User: The target is a bacterial VOC domain-containing protein: MIESIGQVMLYVNDVSQAVTFWQEQVGFKRVVALPQQNGAYLISPKLDSEVSFVLHDKQKVAQLDPTAVLATPAILFSTKDLAKTWQKLKDNGVKVSPITQMGPLKVFNFCDLEENYFAVQEIQ

The starting antibody Fv, numbered sequentially along each chain, is: VH: QVQLVQSGAEVKKPGASVKVSCKASGYTFTLYFINWVRQAPGQGLEWMGDISPSGGYTQYDKKFQGRVTMTRDTSISTAYMELSRLRSDDTAVYYCARVWGEAGIDYSLDVWGQGTTVTVSS VL: DIQMTQSPSFLSASVGDRVTITCRASQGILAFLAWYQQKPEKAPKRLIYAASKLQSGVPSRFSGSGSGTEFTLTISSLQPEDFATYYCQQTYDFPWTFGQGTKLEIK

Structure prediction before any mutation:
């Protein structure tokens, strides 16, 4: 039986810069180089996170497979303290939208340095 | 086929109320917010408010706060907009439109109803 | 409230022309902008969402660009069915305001 989602691939133009963004500005704790995968990096919010992102070089992937779908998937992050998370991202220079009510959910959006967008919701 | 079908045209006197219905078909009603947008004759589009798909949570533009009530009946996949204390400048076409109900990168209106003309005259 | 200002308000053009419509926000809205087309007596139709993403079924002659405060809708080669009124809408902060519209007429 499937136990969990393992990895989500994110394709970026500048992997090194993206690693710095996720680590320094967003505060991801786990960063692992994968040199055998064309210089990709595995990243996650915590050292023991169930799901990781793998940051791939978009141009290298496109050269290997011109038919690859490289767009950022829709990703909704969760936090137990949305206001604190929003303030921390903003203080670290991340472009953030206002916290907005979406039905029962409080959410905000942010983007990376390449204008890929993500959302964050509040959970208990 | 995804579709929003609105109730028919209404003629009202100042001070009355109007309730417009918006029946959804071809998709899972509770997955999409319903927004209400109006357009006065010869004018642009004006956002009025929205109602959440599952819980019935509403938010209204302050211009309409206190006069507008948005509801829905999930058993018949229908949203409603009621506007009270009508004035002549409430004469407009009223549209319902849907937006994906999950937080994401876009909150714009992908499917629109055909519109309901409300005329307020003395 | 975030004000959305379109320019021009009216545009006269010929079939085959390249047309550009501009939308300016009163503050930064990142890429939270959509474009709609409305023909007389009809409901609006979404063309572009998230500033630059083309709605499925919309011809590739339509494109959107911009972020922050300035956005453009471009029609690369105008067709007879493109004569309509075009609206932008921001979805960055409540309430979700529209631009005043740009009417595109045949010359």

Advisor: All structures and binding outcomes here are computed predictions, not measurements.

User: What does light F32Y do in the first round?

Advisor: The modelled interaction gets much weaker. Light F32, in CDR-L1, rests against target N109 and Y117, but the tyrosine variant cannot be placed reliably. Only a hydroxyl is added, which suggests little room for a polar tip on this ring.

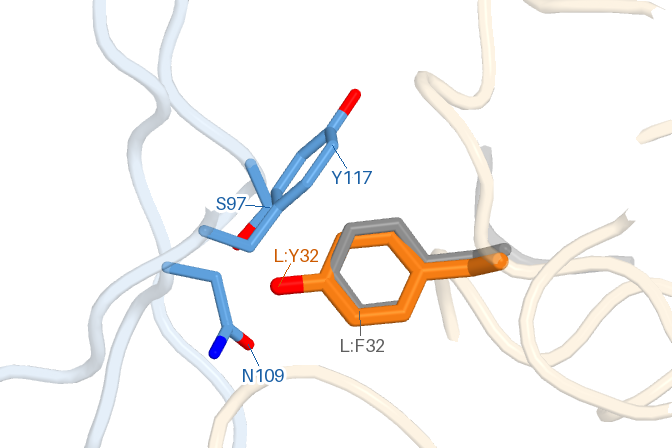
Light F32Y is overlaid on the parent's pose near target S97, N109 and Y117, with the old side chain gray, the new one orange and target residues blue. The close-ups each come from a single predicted structure, whose polar contacts are dashed; the discussion ignores those that don't recur across predictions.

User: What about heavy A103E?

Advisor: It ranks far worse than the parent sequence. The alanine, in CDR-H3, touches target V107, whereas glutamate leaves the binding mode uncertain. Bringing a charge against a nonpolar surface probably costs too much lost hydration.

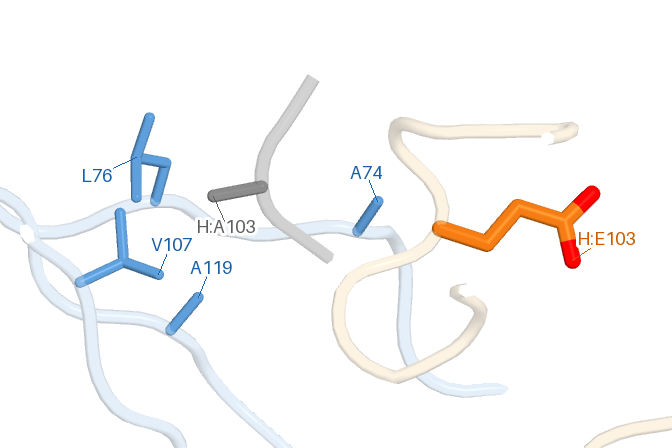
Heavy A103E is overlaid on the parent's pose beside target A74, L76, V107 and A119.

User: How does light L30W fare?

Advisor: It scores below the parent sequence. This CDR-L1 leucine lies against target K95, V96 and Y117, and no dependable arrangement emerges with tryptophan. The double ring may be too bulky for that space.

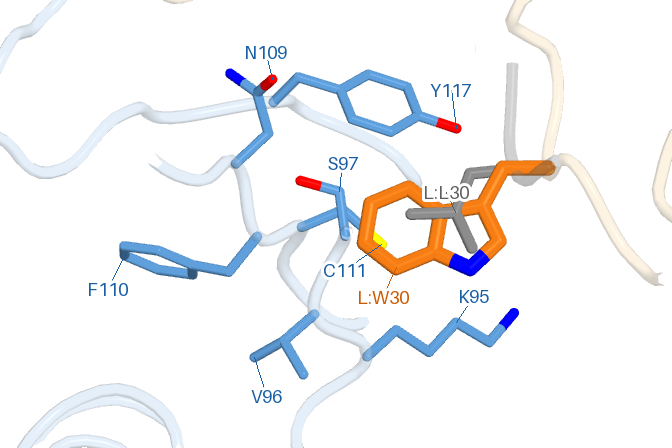
Light L30W is shown with target K95, V96, Y117 and their neighbors.

User: And heavy A103Y?

Advisor: It is predicted to be tolerated, ranking about level with the parent sequence. Tyrosine keeps alanine's contact with target V107 and also reaches L76 and L105. There seems to be room for a large uncharged residue, but the extra contacts bring no clear gain, so alanine stays.

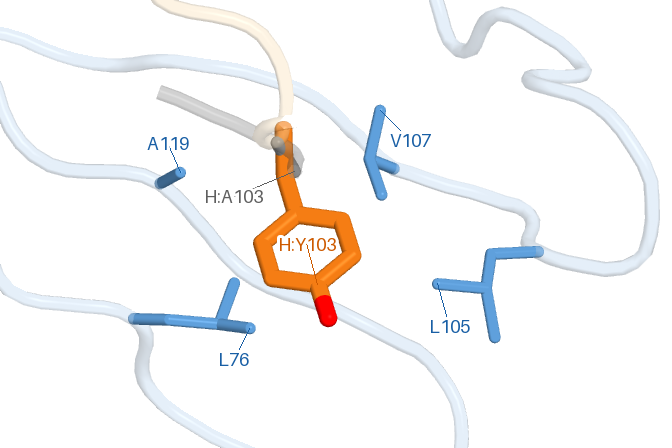
Heavy A103Y appears among target L76, L105, V107 and A119.

User: What happens with light F32T?

Advisor: This mutation is predicted to be very damaging. Phenylalanine's packing against target N109 and Y117 gives way to an unresolved binding mode. With both threonine and tyrosine faring badly, the site appears to need a ring that is entirely nonpolar.

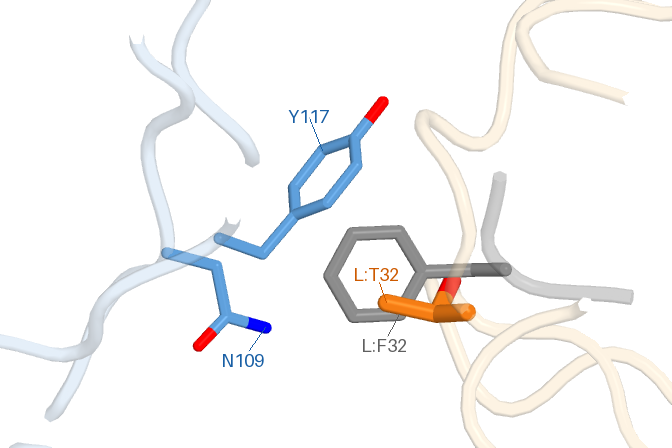
Light F32T is drawn beside target N109 and Y117.

User: What does light Y92P do?

Advisor: It scores far below the parent sequence. Light Y92, in CDR-L3, hydrogen bonds to the backbone of target V96 and leans on S97 and P98. The proline variant has no trustworthy placement. Besides removing the aromatic side chain, proline restricts the backbone and may distort the loop.

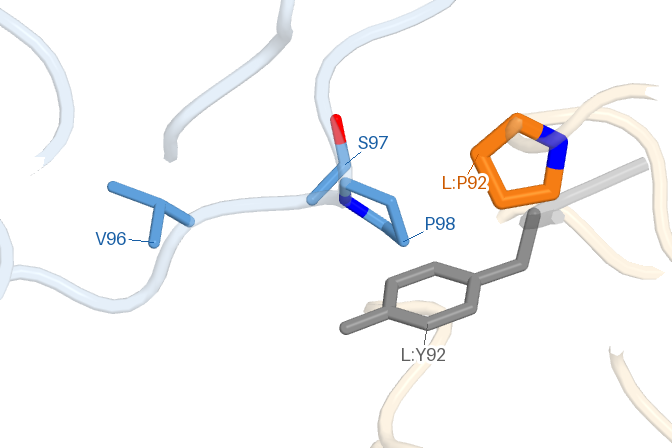
Light Y92P is shown with target V96, S97 and P98.

User: How about light L30A?

Advisor: The modelled interaction becomes far weaker. Alanine is probably too short to span target K95, V96 and Y117 as leucine does, and the prediction settles on no clear complex. Taken with tryptophan, this points to a medium-sized hydrophobic residue here.

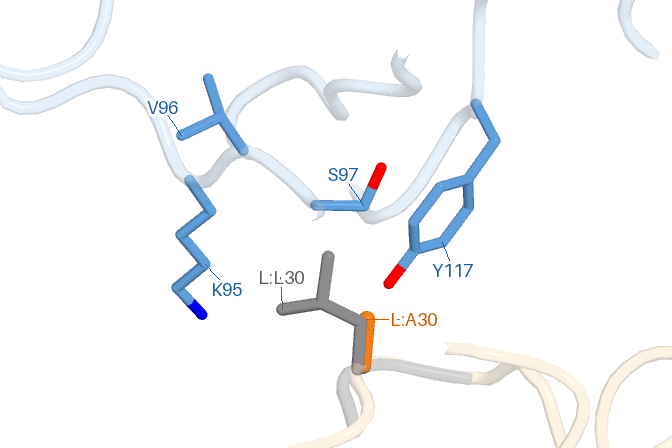
Light L30A is superimposed on the parent's pose near target K95, V96, S97 and Y117.

User: And light Y92M?

Advisor: It ranks worse than the parent sequence. Methionine cannot reproduce tyrosine's hydrogen bond to target V96, and its flexible chain may cover S97 and P98 less well. That is an inference, since the variant's geometry is uncertain.

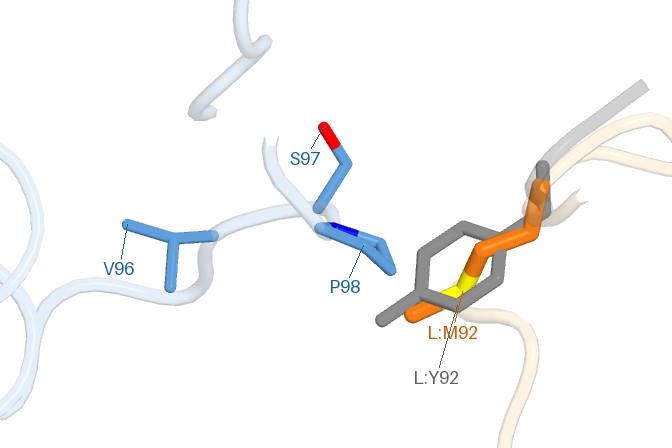
Light Y92M appears next to target V96, S97 and P98.

User: What comes of heavy Q59Y?

Advisor: It is predicted to be damaging. The glutamine, in CDR-H2, only grazes target Q101, yet with tyrosine the antibody is no longer positioned with confidence. So faint a contact does not explain the loss.

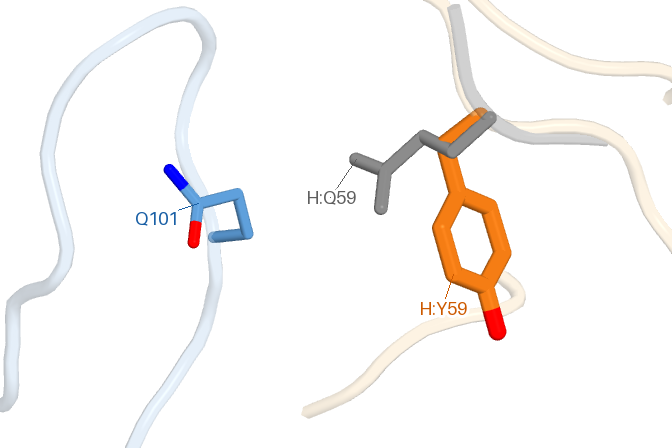
Heavy Q59Y is drawn with target Q101.

User: How does the round with heavy D106L go?

Advisor: The modelled interaction gets stronger, and the mutation enters the parent sequence. The CDR-H3 aspartate has no lasting contact with the target, while leucine sits against target Y117. Elsewhere, light F94 gains contacts with target T100 and M102, and heavy Y107 loses its hydrogen bond to target N109. Replacing a charge with a hydrocarbon beside an aromatic ring plausibly helps, though the wider adjustment may contribute too.

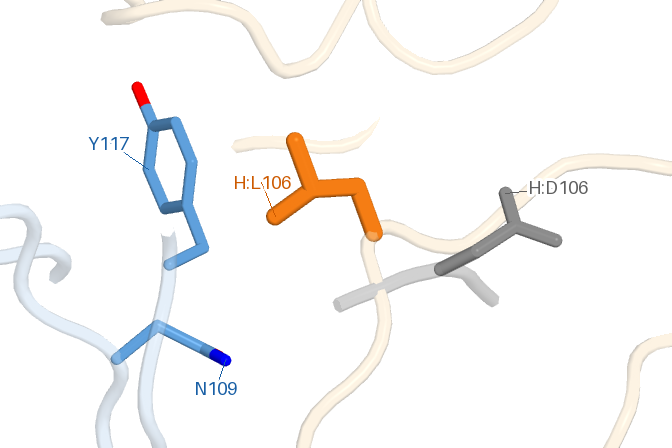
Heavy D106L is shown near target N109 and Y117.

User: On that background, what does heavy Y107P do?

Advisor: It scores above the parent sequence and is carried forward with heavy D106L. Tyrosine lies against target M102, whereas proline makes no consistent target contact, so the contacts do not account for the gain. Proline might hold CDR-H3 in a useful shape.

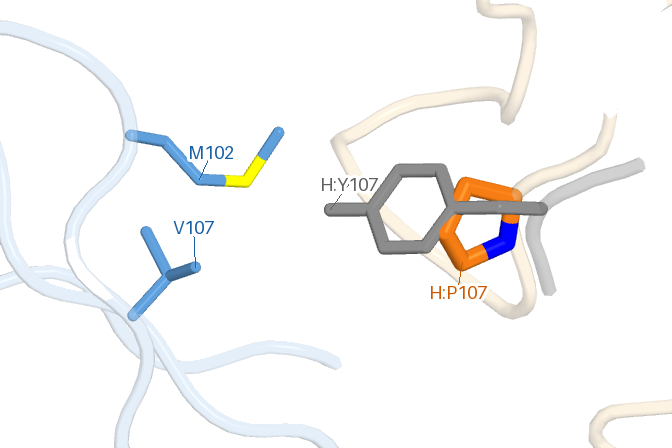
Heavy Y107P appears with target M102 and V107.

User: What about heavy I105V?

Advisor: It ranks far worse, so isoleucine stays. In the parent sequence, this CDR-H3 residue nestles among target A74, Y117, F118 and A119, and valine holds none of those contacts steadily. Valine is just one carbon smaller, which suggests that isoleucine's full reach is needed.

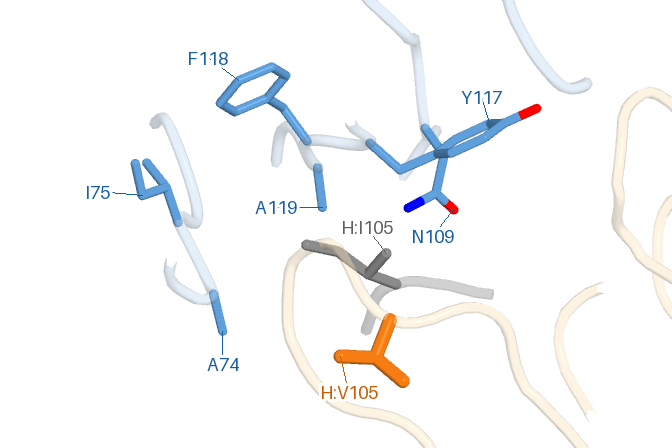
Heavy I105V is drawn among target A74, I75, N109, Y117, F118 and A119.

User: And heavy Y57H?

Advisor: The modelled interaction is essentially unchanged, and the mutation is not kept. The CDR-H2 tyrosine covers target G103 and P104, while histidine touches G103 alone. A smaller ring seems adequate against this loop, implying that the P104 contact adds little.

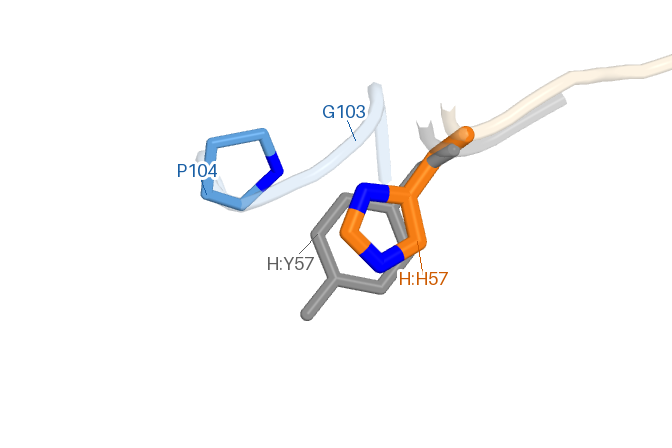
Heavy Y57H is shown beside target G103 and P104.

User: How does heavy F33I fare?

Advisor: It is predicted to be advantageous and joins the parent sequence. Isoleucine at this CDR-H1 position meets target M102 and G103, just as phenylalanine does. The new contacts are elsewhere: heavy S52 reaches target G103, and heavy P107 and light W96 both reach target M102. The smaller side chain may let its neighbors close around the target loop.

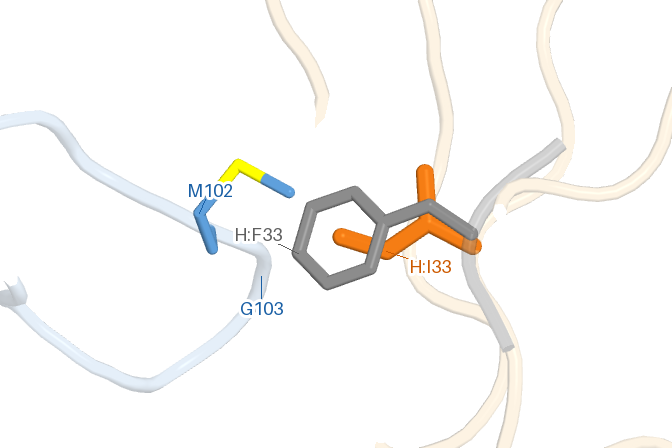
Heavy F33I appears with target M102 and G103.

User: What does light Y92S do?

Advisor: It ranks about the same as the parent sequence, which keeps its tyrosine. At this stage light Y92 rests on target S97 and P98 without the earlier hydrogen bond to V96. Serine only brushes target P98 and T100, and heavy I33 and S52 lose touch with target G103. The ring therefore looks dispensable in this background. The proline and methionine losses may reflect those particular residues, or an earlier interface that relied more on tyrosine.

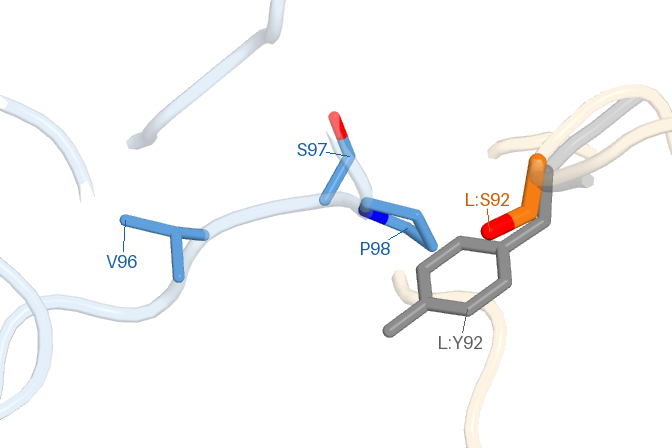
Light Y92S is drawn near target V96, S97 and P98.

User: Which design is best overall?

Advisor: The one combining heavy F33I, D106L and Y107P with the original light chain. It ranks far better than the start, and its interface is predicted with confidence.

Its sequence is: VH: QVQLVQSGAEVKKPGASVKVSCKASGYTFTLYIINWVRQAPGQGLEWMGDISPSGGYTQYDKKFQGRVTMTRDTSISTAYMELSRLRSDDTAVYYCARVWGEAGILPSLDVWGQGTTVTVSS VL: DIQMTQSPSFLSASVGDRVTITCRASQGILAFLAWYQQKPEKAPKRLIYAASKLQSGVPSRFSGSGSGTEFTLTISSLQPEDFATYYCQQTYDFPWTFGQGTKLEIK

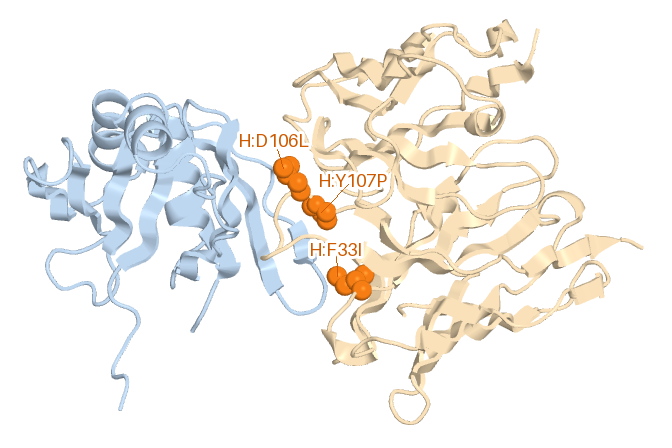
The whole final complex shows the target in pale blue and the binder in pale orange, with side chains that differ from the start as orange spheres.

User: What does this target want from a binder?

Advisor: The predictions favor closely fitted nonpolar side chains on two patches. Around target Y117 and N109, they prefer isoleucine at heavy 105, leucine at heavy 106 and light 30, and phenylalanine at light 32. The antibody backbone supplies hydrogen bonds there, from heavy G104 and L106 to target N109 and from light A31 to target Y117. Around target M102 and G103, they prefer isoleucine at heavy 33 and proline at heavy 107 to the original aromatics, with heavy S52 and light F94 and W96 completing the packing.

There is some freedom for tyrosine at heavy 103, histidine at heavy 57 and, in the improved background, serine at light 92. The predictions argue against shortening heavy I105, making light L30 much larger or smaller, or putting a hydroxyl-bearing residue at light 32. In the starting background they also disfavor glutamate at heavy 103, tyrosine at heavy 59, and proline or methionine at light 92.